# Nanobody against a DUF35 domain-containing protein

The target is a DUF35 domain-containing protein from Pseudomonadota, and the binder is a 125-residue nanobody (VHH). Structures and outcomes alike are computational predictions; nothing here has been tested at the bench. Residues are numbered sequentially along each chain, not by an antibody scheme.

Target sequence: MHLTSPHITPESAPFWEAANRGQLLLRRCLDTGKAFFYPRDHSPFTGSAATDWIVASGNARLYSFSYSGRANEAYCIAYVTLDEGPTMLSAIQCDDPHRLRIGQRLKVTFASTPNGQKVPVFELSHSG

Starting nanobody: QVQLVESGGGVVQTGDSLMLSCTVSGHTFSSNIVGWFRQTPRKQREFVAAIDPDGEGTIYGNSVKGRFTVSRDNAKNMVYLRMNSLKPEDTAVYFCAVRPLFGGLGDLDGEGNYWGQGTQVTVSS

A model of the two together, with the target as the first chain:
Amino acid sequence: MHLTSPHITPESAPFWEAANRGQLLLRRCLDTGKAFFYPRDHSPFTGSAATDWIVASGNARLYSFSYSGRANEAYCIAYVTLDEGPTMLSAIQCDDPHRLRIGQRLKVTFASTPNGQKVPVFELSHSG
Amino acid sequence: QVQLVESGGGVVQTGDSLMLSCTVSGHTFSSNIVGWFRQTPRKQREFVAAIDPDGEGTIYGNSVKGRFTVSRDNAKNMVYLRMNSLKPEDTAVYFCAVRPLFGGLGDLDGEGNYWGQGTQVTVSS
């Protein structure tokens, strides 16, 4: 699949700025202590505006992915579960998709998109 | 502006099939992932399915894999969710979202609201 540039809003701007610095942010609900994705000013758990930013570890597990067999496909659509709890739709490097298995350890890396904005994508961790 | 309208919800019985539709207006449909999500009153929003821009890459949540099928018609700006073998656990409000690959799966309308309207599916036992 082709990586596209995101549409950035004032609410999401800190997330995308951090992505350009190689950091994955999550939003945290202060009432429950739970992290969530996508970053919103209000908690999906309580509806409260009591939320803040945290820096995610970038570690995840592969929840699911799809490989269509198309030539020159550098990335495949993937659903990944971050160690902090949230599951996010992203992409995984799939130059050798036969190595990919559900449950594998992943780490975040950052890829450039057409307008220069970096986005979080995932790759297999080298030391399981 | 992107507008999403879900339709096709209703009350059905366990084992029935139902097809939901999402009509997307705006200029970003054909270049973006479209995802389906569902929400119950007492649980976090659950990922259901997503489809890549050309309709070839599909991805499903574990609870629906093998029962649900996502498809898209880019000429009509529509995304479909075919739900087979419905269970009471599938009862929820279903939402679609058009996102760049790396936008949030929890954002249902894309333009600053956390929640869209959705379409209710109720599965009777």

## The site

The nanobody sits against a mostly greasy face of the target. Strand residues Y63, F65, I77, A78, Y79, L89, S90, V119 and P120 make up much of it, with W16 coming in from a helix and M1 from the N-terminus. Two arginines in loops, R40 and R70, add positive charge.

In the starting model, I59 of CDR2 lies against F65, I77, A78 and L89, while D54 and E56 form salt bridges with R70. In CDR3, L101 and F102 cover M1, W16, S90 and the V119–P120 stretch, and D107 pairs with R40. Each step below is compared with the reference, meaning the best design so far, which at first is the starting nanobody.

## L101Y

L101 is a CDR3 residue resting on the target's M1, S90 and A91. The swap replaces a compact greasy side chain with a larger aromatic one that carries a hydroxyl.

L101Y seems to diminish affinity, by prediction, and the reference stays. The model does not settle on a pose that can be trusted, so the new contacts are unknown. The extra size and polarity may suit this greasy spot poorly.

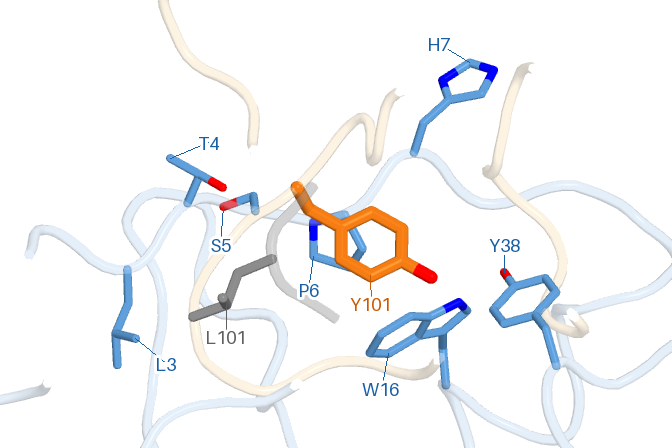
L101Y laid onto the earlier design's pose, with the old side chain gray, the new one orange and target residues including M1's neighbors L3 and T4, plus W16 and Y38, in blue. Throughout, dashed lines are the polar contacts of just the one model drawn; the text goes by what most predictions agree on, which may be fewer bonds.

## G57I

G57 is in CDR2 and has only light contact with the target's S66 and I77. Isoleucine puts a branched, greasy side chain where there was none.

When G57I is modeled, the complex with the target is predicted to be destabilized. The reference is unchanged. Again the pose is too uncertain to read contacts from. A side chain branched right beside the backbone may be hard to fit where glycine was.

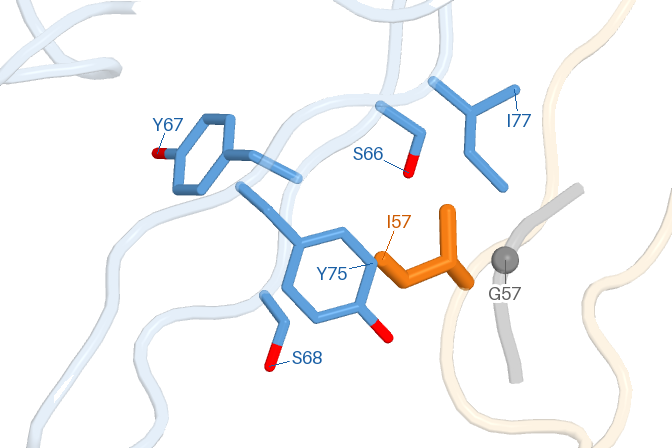
G57I in CDR2, near target residues S66, Y67, Y75 and I77.

## D107S

D107, in CDR3, lies against the target's R40 and forms a salt bridge with it. Serine is smaller and has no charge.

The D107S substitution is predicted to reduce affinity for the target, so the reference is kept. No reliable pose emerges, but serine cannot replace the salt bridge to R40, which is a likely part of the loss.

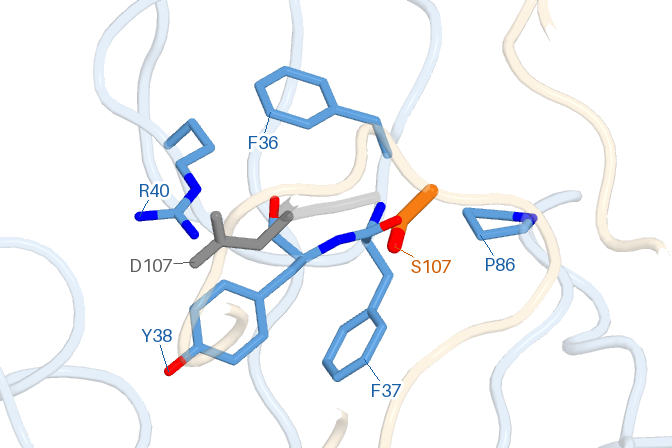
D107S laid onto the earlier design's pose, near target residues F37, Y38 and R40.

## A50Y with L101F

Two swaps come together. A50, in CDR2, is a small residue against the target's L89, and L101 is the CDR3 leucine on M1, S90 and A91. Both become large aromatics.

The pair seems to diminish affinity in the prediction, and the reference stands. With no dependable pose and two changes at once, the loss can't be assigned to either. Added bulk at both places is a possible cause.

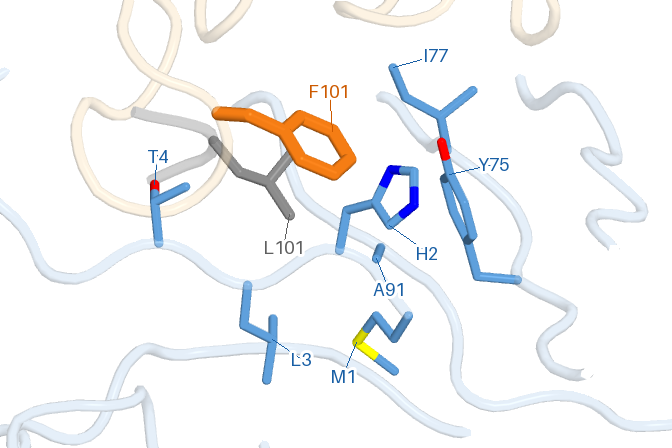
L101F from the paired step, near target residues M1, L3, I77 and A91.

## D54T with G57L

D54, in CDR2, forms a salt bridge with the target's R70. G57, nearby, has its light contact with S66 and I77. This step removes the charge at 54 and adds a greasy side chain at 57.

When the two are modeled together, the complex is predicted to be about as stable as before, and the reference is not replaced. The pose shifts. T54 holds no steady contact, while L57 lies against S66, Y67, Y75 and I77. The nanobody's D52 gains a hydrogen bond to Y75, but I33 loses M1 and I77. The new greasy contacts may offset the lost salt bridge, though the pair can't be separated.

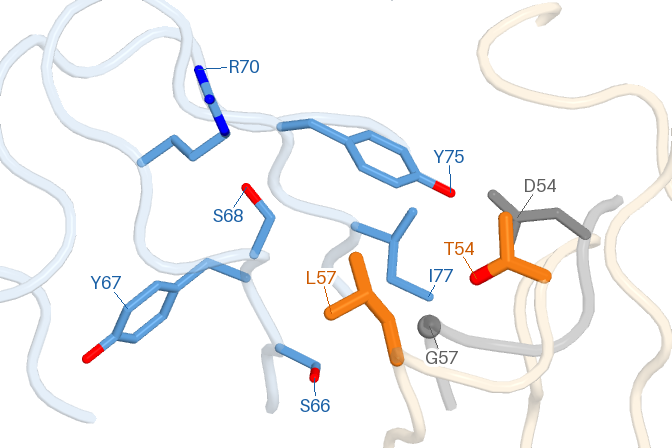
D54T and G57L in CDR2, near target residues S66, Y67, R70, Y75 and I77.

## E56W with L101S

E56 is the other CDR2 acid paired with R70, and here it becomes a large aromatic. L101 is cut down to a small polar serine.

The double substitution is predicted to reduce affinity for the target, leaving the reference in place. The pose can't be trusted. The step gives up both a charge opposite R70 and a greasy side chain near M1, and either loss could matter.

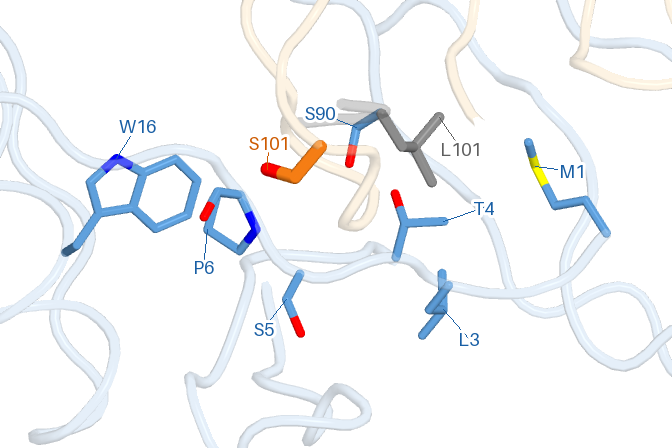
L101S from the paired step, laid onto the earlier design's pose, near target residues M1, L3, W16 and S90.

## G103Y

G103 sits next to F102 in CDR3 and only grazes the target's F37 and Y38. The swap brings in a full aromatic side chain.

G103Y seems to diminish affinity, according to the model, and is not carried forward. There is no reliable pose to inspect. A side chain this large may not fit where the loop has a glycine.

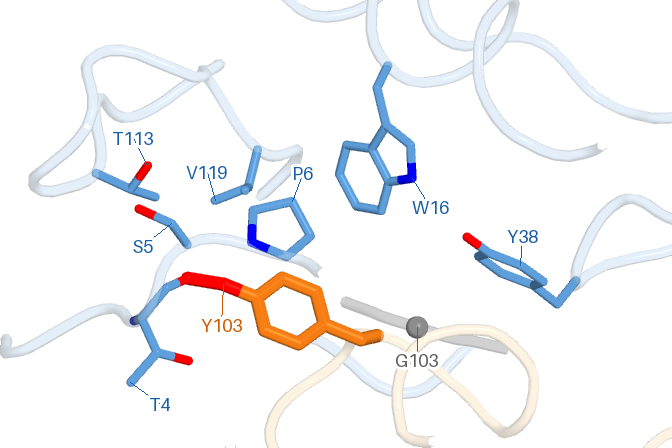
G103Y in CDR3, near target residues P6, W16, Y38 and V119.

## P100T

P100, at the start of the CDR3 contact region, rests on the target's P6. Threonine is similar in size but more polar and lacks proline's ring.

When P100T is modeled, the predicted stability of the complex is essentially unaffected, and the reference stays. T100 has only a light touch on T4. Elsewhere E111 comes against T9 while F102 lets go of S90. The contact with P6 therefore seems to carry little weight.

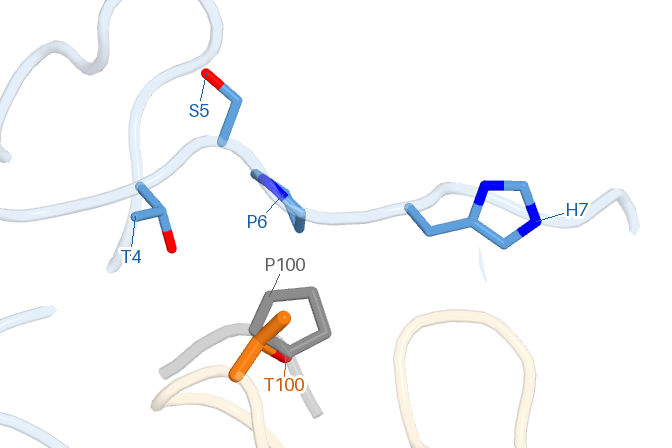
P100T in CDR3, near target residues T4, S5, P6 and H7.

## D54M with F102M

D54 pairs with R70, and F102 is the CDR3 aromatic that covers W16, S90, V119, P120 and V121. Both become methionine, which is greasy and flexible.

The pair is predicted to reduce affinity for the target, and the reference is kept. The pose is unclear, so the two changes can't be told apart. One loses a charge and the other an aromatic ring.

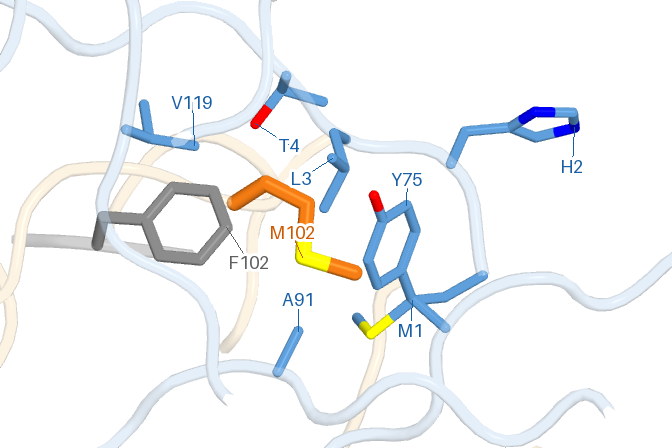
F102M from the paired step, laid onto the earlier design's pose, near target residues M1, L3, A91 and V119.

## T58A with G106D

T58, in CDR2, makes a hydrogen bond to the target's S66 through its backbone, not its side chain. G106, in CDR3 beside D107, has no steady contact. The step trims the first and gives the second a negative charge.

Together, T58A and G106D seem to enhance affinity by a large predicted margin, and this double variant becomes the new reference. Neither new residue holds a steady contact, and the S66 hydrogen bond is gone. Instead the pose shifts: F102 reaches M88, and G103 pairs backbone to backbone with L89. I33 loses M1, N62 loses Y63, and D54 ends up near the like-charged E73. The contacts don't say which swap matters, or whether both are needed.

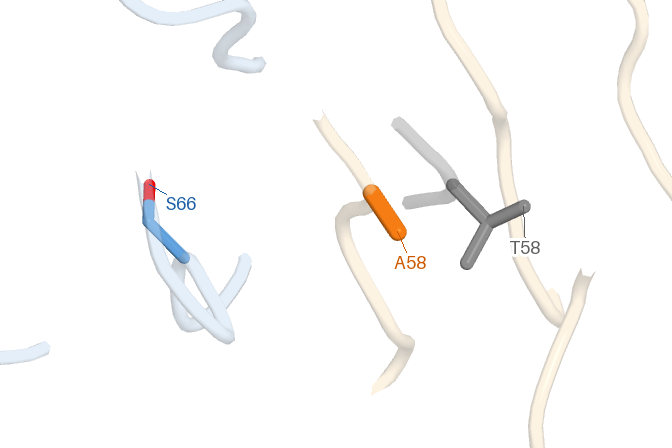
T58A from the paired step, near target residue S66.

## G110L

G110, late in CDR3, lightly touches the target's R40. Leucine adds a greasy side chain.

When G110L is modeled, the complex is predicted to be strongly destabilized, and the reference stays. L110 finds no steady contact of its own. D107 also loses Y38, and E111 loses its hydrogen bond to H7. The added bulk may disturb this stretch of the loop.

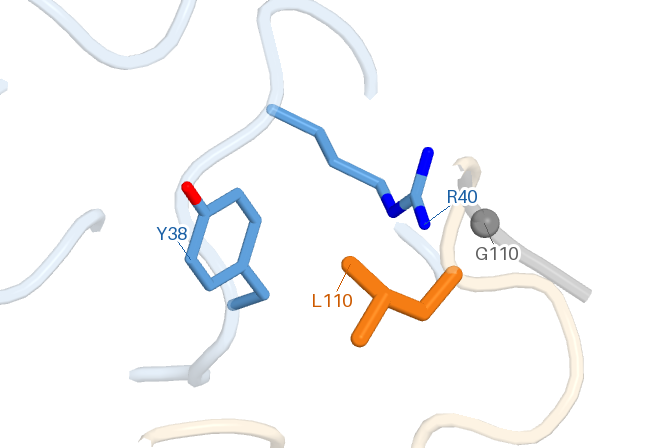
G110L in CDR3, near target residues Y38 and R40.

## I59M

I59, in CDR2, now lies against the target's S66, I77 and Y79. Methionine is also greasy, but longer and unbranched.

The I59M substitution is predicted to enhance affinity for the target, and it joins the reference. M59 covers S64, F65, S66, I77, A78 and Y79. This comes despite losses elsewhere, including the E56 salt bridge with R70 and the contact between F102 and M88. The longer side chain's wider greasy contact is a likely reason.

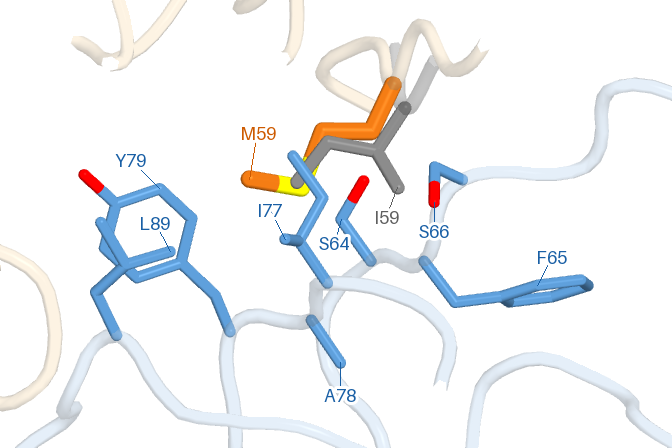
I59M in CDR2, near target residues S64, F65, I77, A78 and Y79.

## F102M

This swap, seen earlier as half of a pair, is now tried alone. F102 lies against the target's W16, S90, V119 and P120, and its backbone pairs with that of L89.

F102M seems to diminish affinity greatly in the prediction, so phenylalanine stays in the reference. M102 keeps every one of those contacts, so the contact list does not explain the result. Loss of the aromatic ring beside W16 is one possibility.

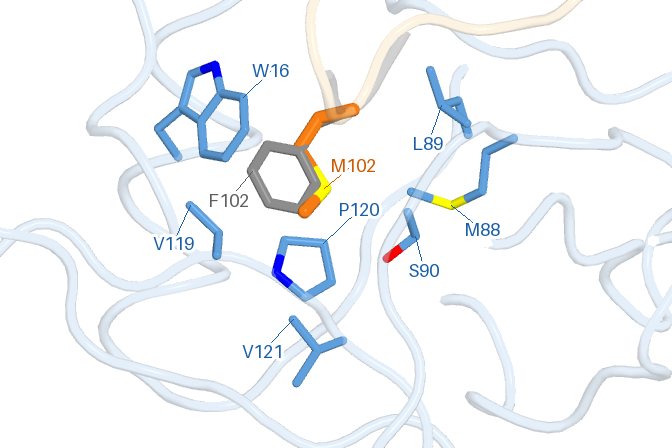
F102M in CDR3, near target residues W16, L89, S90, V119 and P120.

## E111F

E111, near the end of the CDR3 contact region, makes a hydrogen bond to the target's H7. Phenylalanine swaps a charged side chain for an aromatic one.

When E111F is modeled, the complex is predicted to be destabilized, and the reference is unchanged. F111 still lies against H7 but has no side-chain group to hydrogen-bond with it, which may account for the loss. D54 also returns to the neighborhood of E73, an unfavorable pairing of like charges.

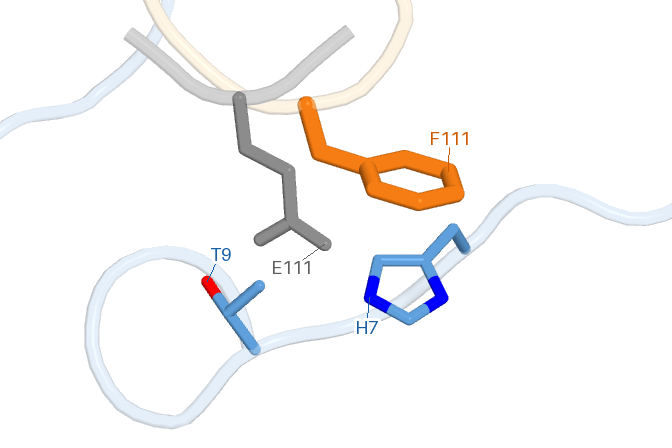
E111F in CDR3, near target residues H7 and T9.

## L105N

L105, in CDR3, lies against the target's Y63, Y79 and T87, and its backbone pairs with that of T87. Asparagine is close in size but polar.

The L105N substitution is predicted to reduce affinity for the target by a wide margin, and the reference holds. No trustworthy pose results. A polar amide is probably a poor match for the surface offered by the two tyrosines.

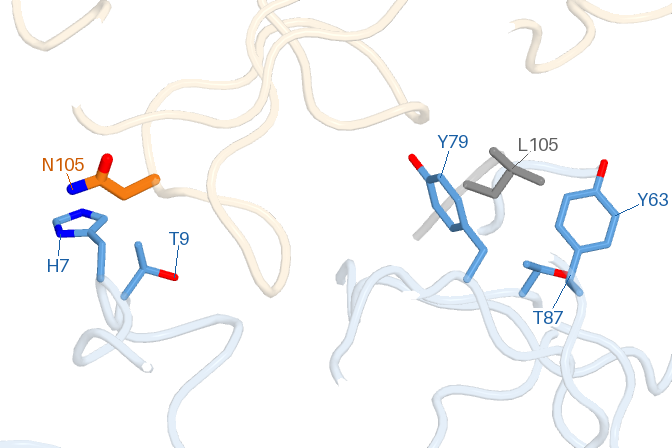
L105N laid onto the earlier design's pose, near target residues Y63, Y79 and T87.

## M59V

Position 59 is revisited. M59 in the reference covers S64, F65, S66, I77, A78 and Y79, and valine is greasy but much shorter.

M59V seems to diminish affinity sharply, as predicted, and methionine remains. V59 still meets S64, F65, I77 and Y79 but no longer S66 or A78. The shorter side chain probably covers too little of the surface.

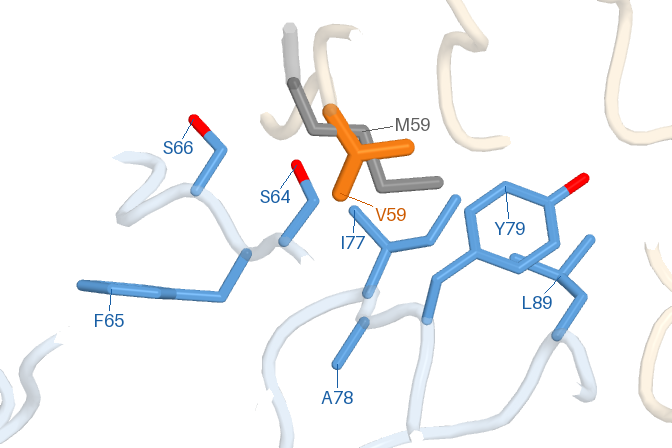
M59V in CDR2, near target residues S64, F65, S66, I77, A78 and Y79.

## D107N

D107 lies against the target's Y38 and keeps its salt bridge with R40. Asparagine has nearly the same size but no charge.

When D107N is modeled, the complex is predicted to be strongly destabilized, and the aspartate is retained. N107's side chain makes a hydrogen bond to the backbone of Y38, but the salt bridge is gone. Y60 also loses its backbone hydrogen bond to S64, and L105 loses Y63. The missing charge opposite R40 is the plainest explanation.

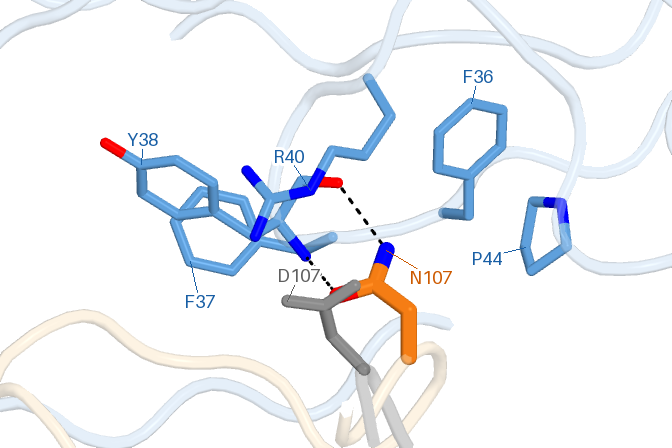
D107N in CDR3, near target residues F36, Y38 and R40.

## L105M

L105 returns with a different replacement. It still lies against Y63, Y79 and T87 and pairs with T87 through its backbone. Methionine keeps the greasy character in a longer, unbranched side chain.

The L105M substitution is predicted to enhance affinity for the target, and it enters the reference. The listed contacts are the same as before, so they don't explain the gain. A flexible side chain may simply fit better against the tyrosines.

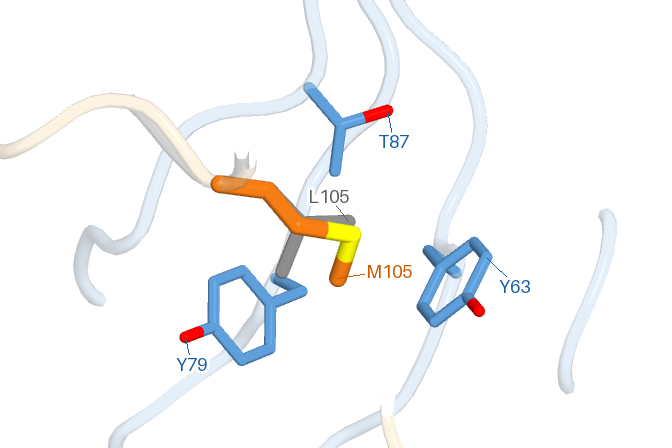
L105M in CDR3, near target residues Y63, Y79 and T87.

## The final design

The best design carries T58A, I59M, L105M and G106D, and is predicted to bind far better than the starting nanobody.

Final nanobody: QVQLVESGGGVVQTGDSLMLSCTVSGHTFSSNIVGWFRQTPRKQREFVAAIDPDGEGAMYGNSVKGRFTVSRDNAKNMVYLRMNSLKPEDTAVYFCAVRPLFGGMDDLDGEGNYWGQGTQVTVSS

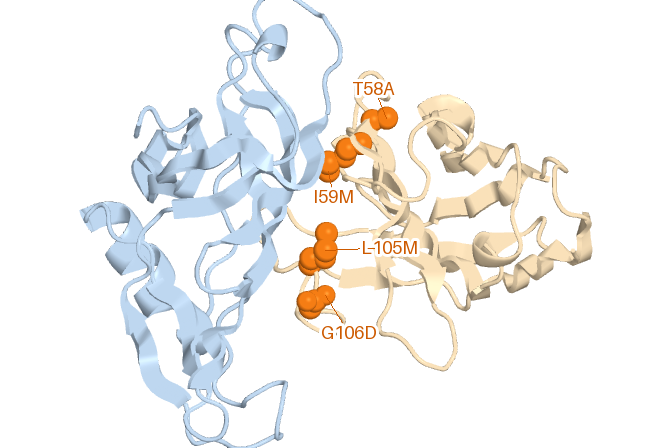
The whole final complex, with the target in pale blue, the nanobody in pale orange and the side chains that differ from the start as orange spheres.

## What this target wants from a binder

The predictions favor long, flexible, greasy side chains against the strand surface. At 59, methionine does better than isoleucine, and valine falls well short of methionine, in line with a need for reach across F65, I77 and Y79. At 105, methionine beats leucine against Y63 and Y79, while polar asparagine does much worse. Position 102 calls for phenylalanine beside W16, V119 and P120; methionine there is costly even with its contacts intact.

Around this greasy core, charge matters in particular places. An aspartate at 107 faces R40, and neither serine nor asparagine replaces it. A glutamate at 111 suits H7 better than phenylalanine does. The acids facing R70 are less clear: losing D54 is tolerated alongside G57L, and E56 was only changed together with L101.

Leucine at 101 is the safest choice. Tyrosine alone is worse, and phenylalanine and serine also do worse, though each came with a second swap. Bulk is best avoided at 103 and 110, where glycine is favored. Position 57 rejects isoleucine but accepts leucine in a pair, and position 100 tolerates threonine.

The largest predicted gain comes from T58A and G106D together, through a shifted pose rather than new contacts of their own. They are best kept as a pair until each is tried alone.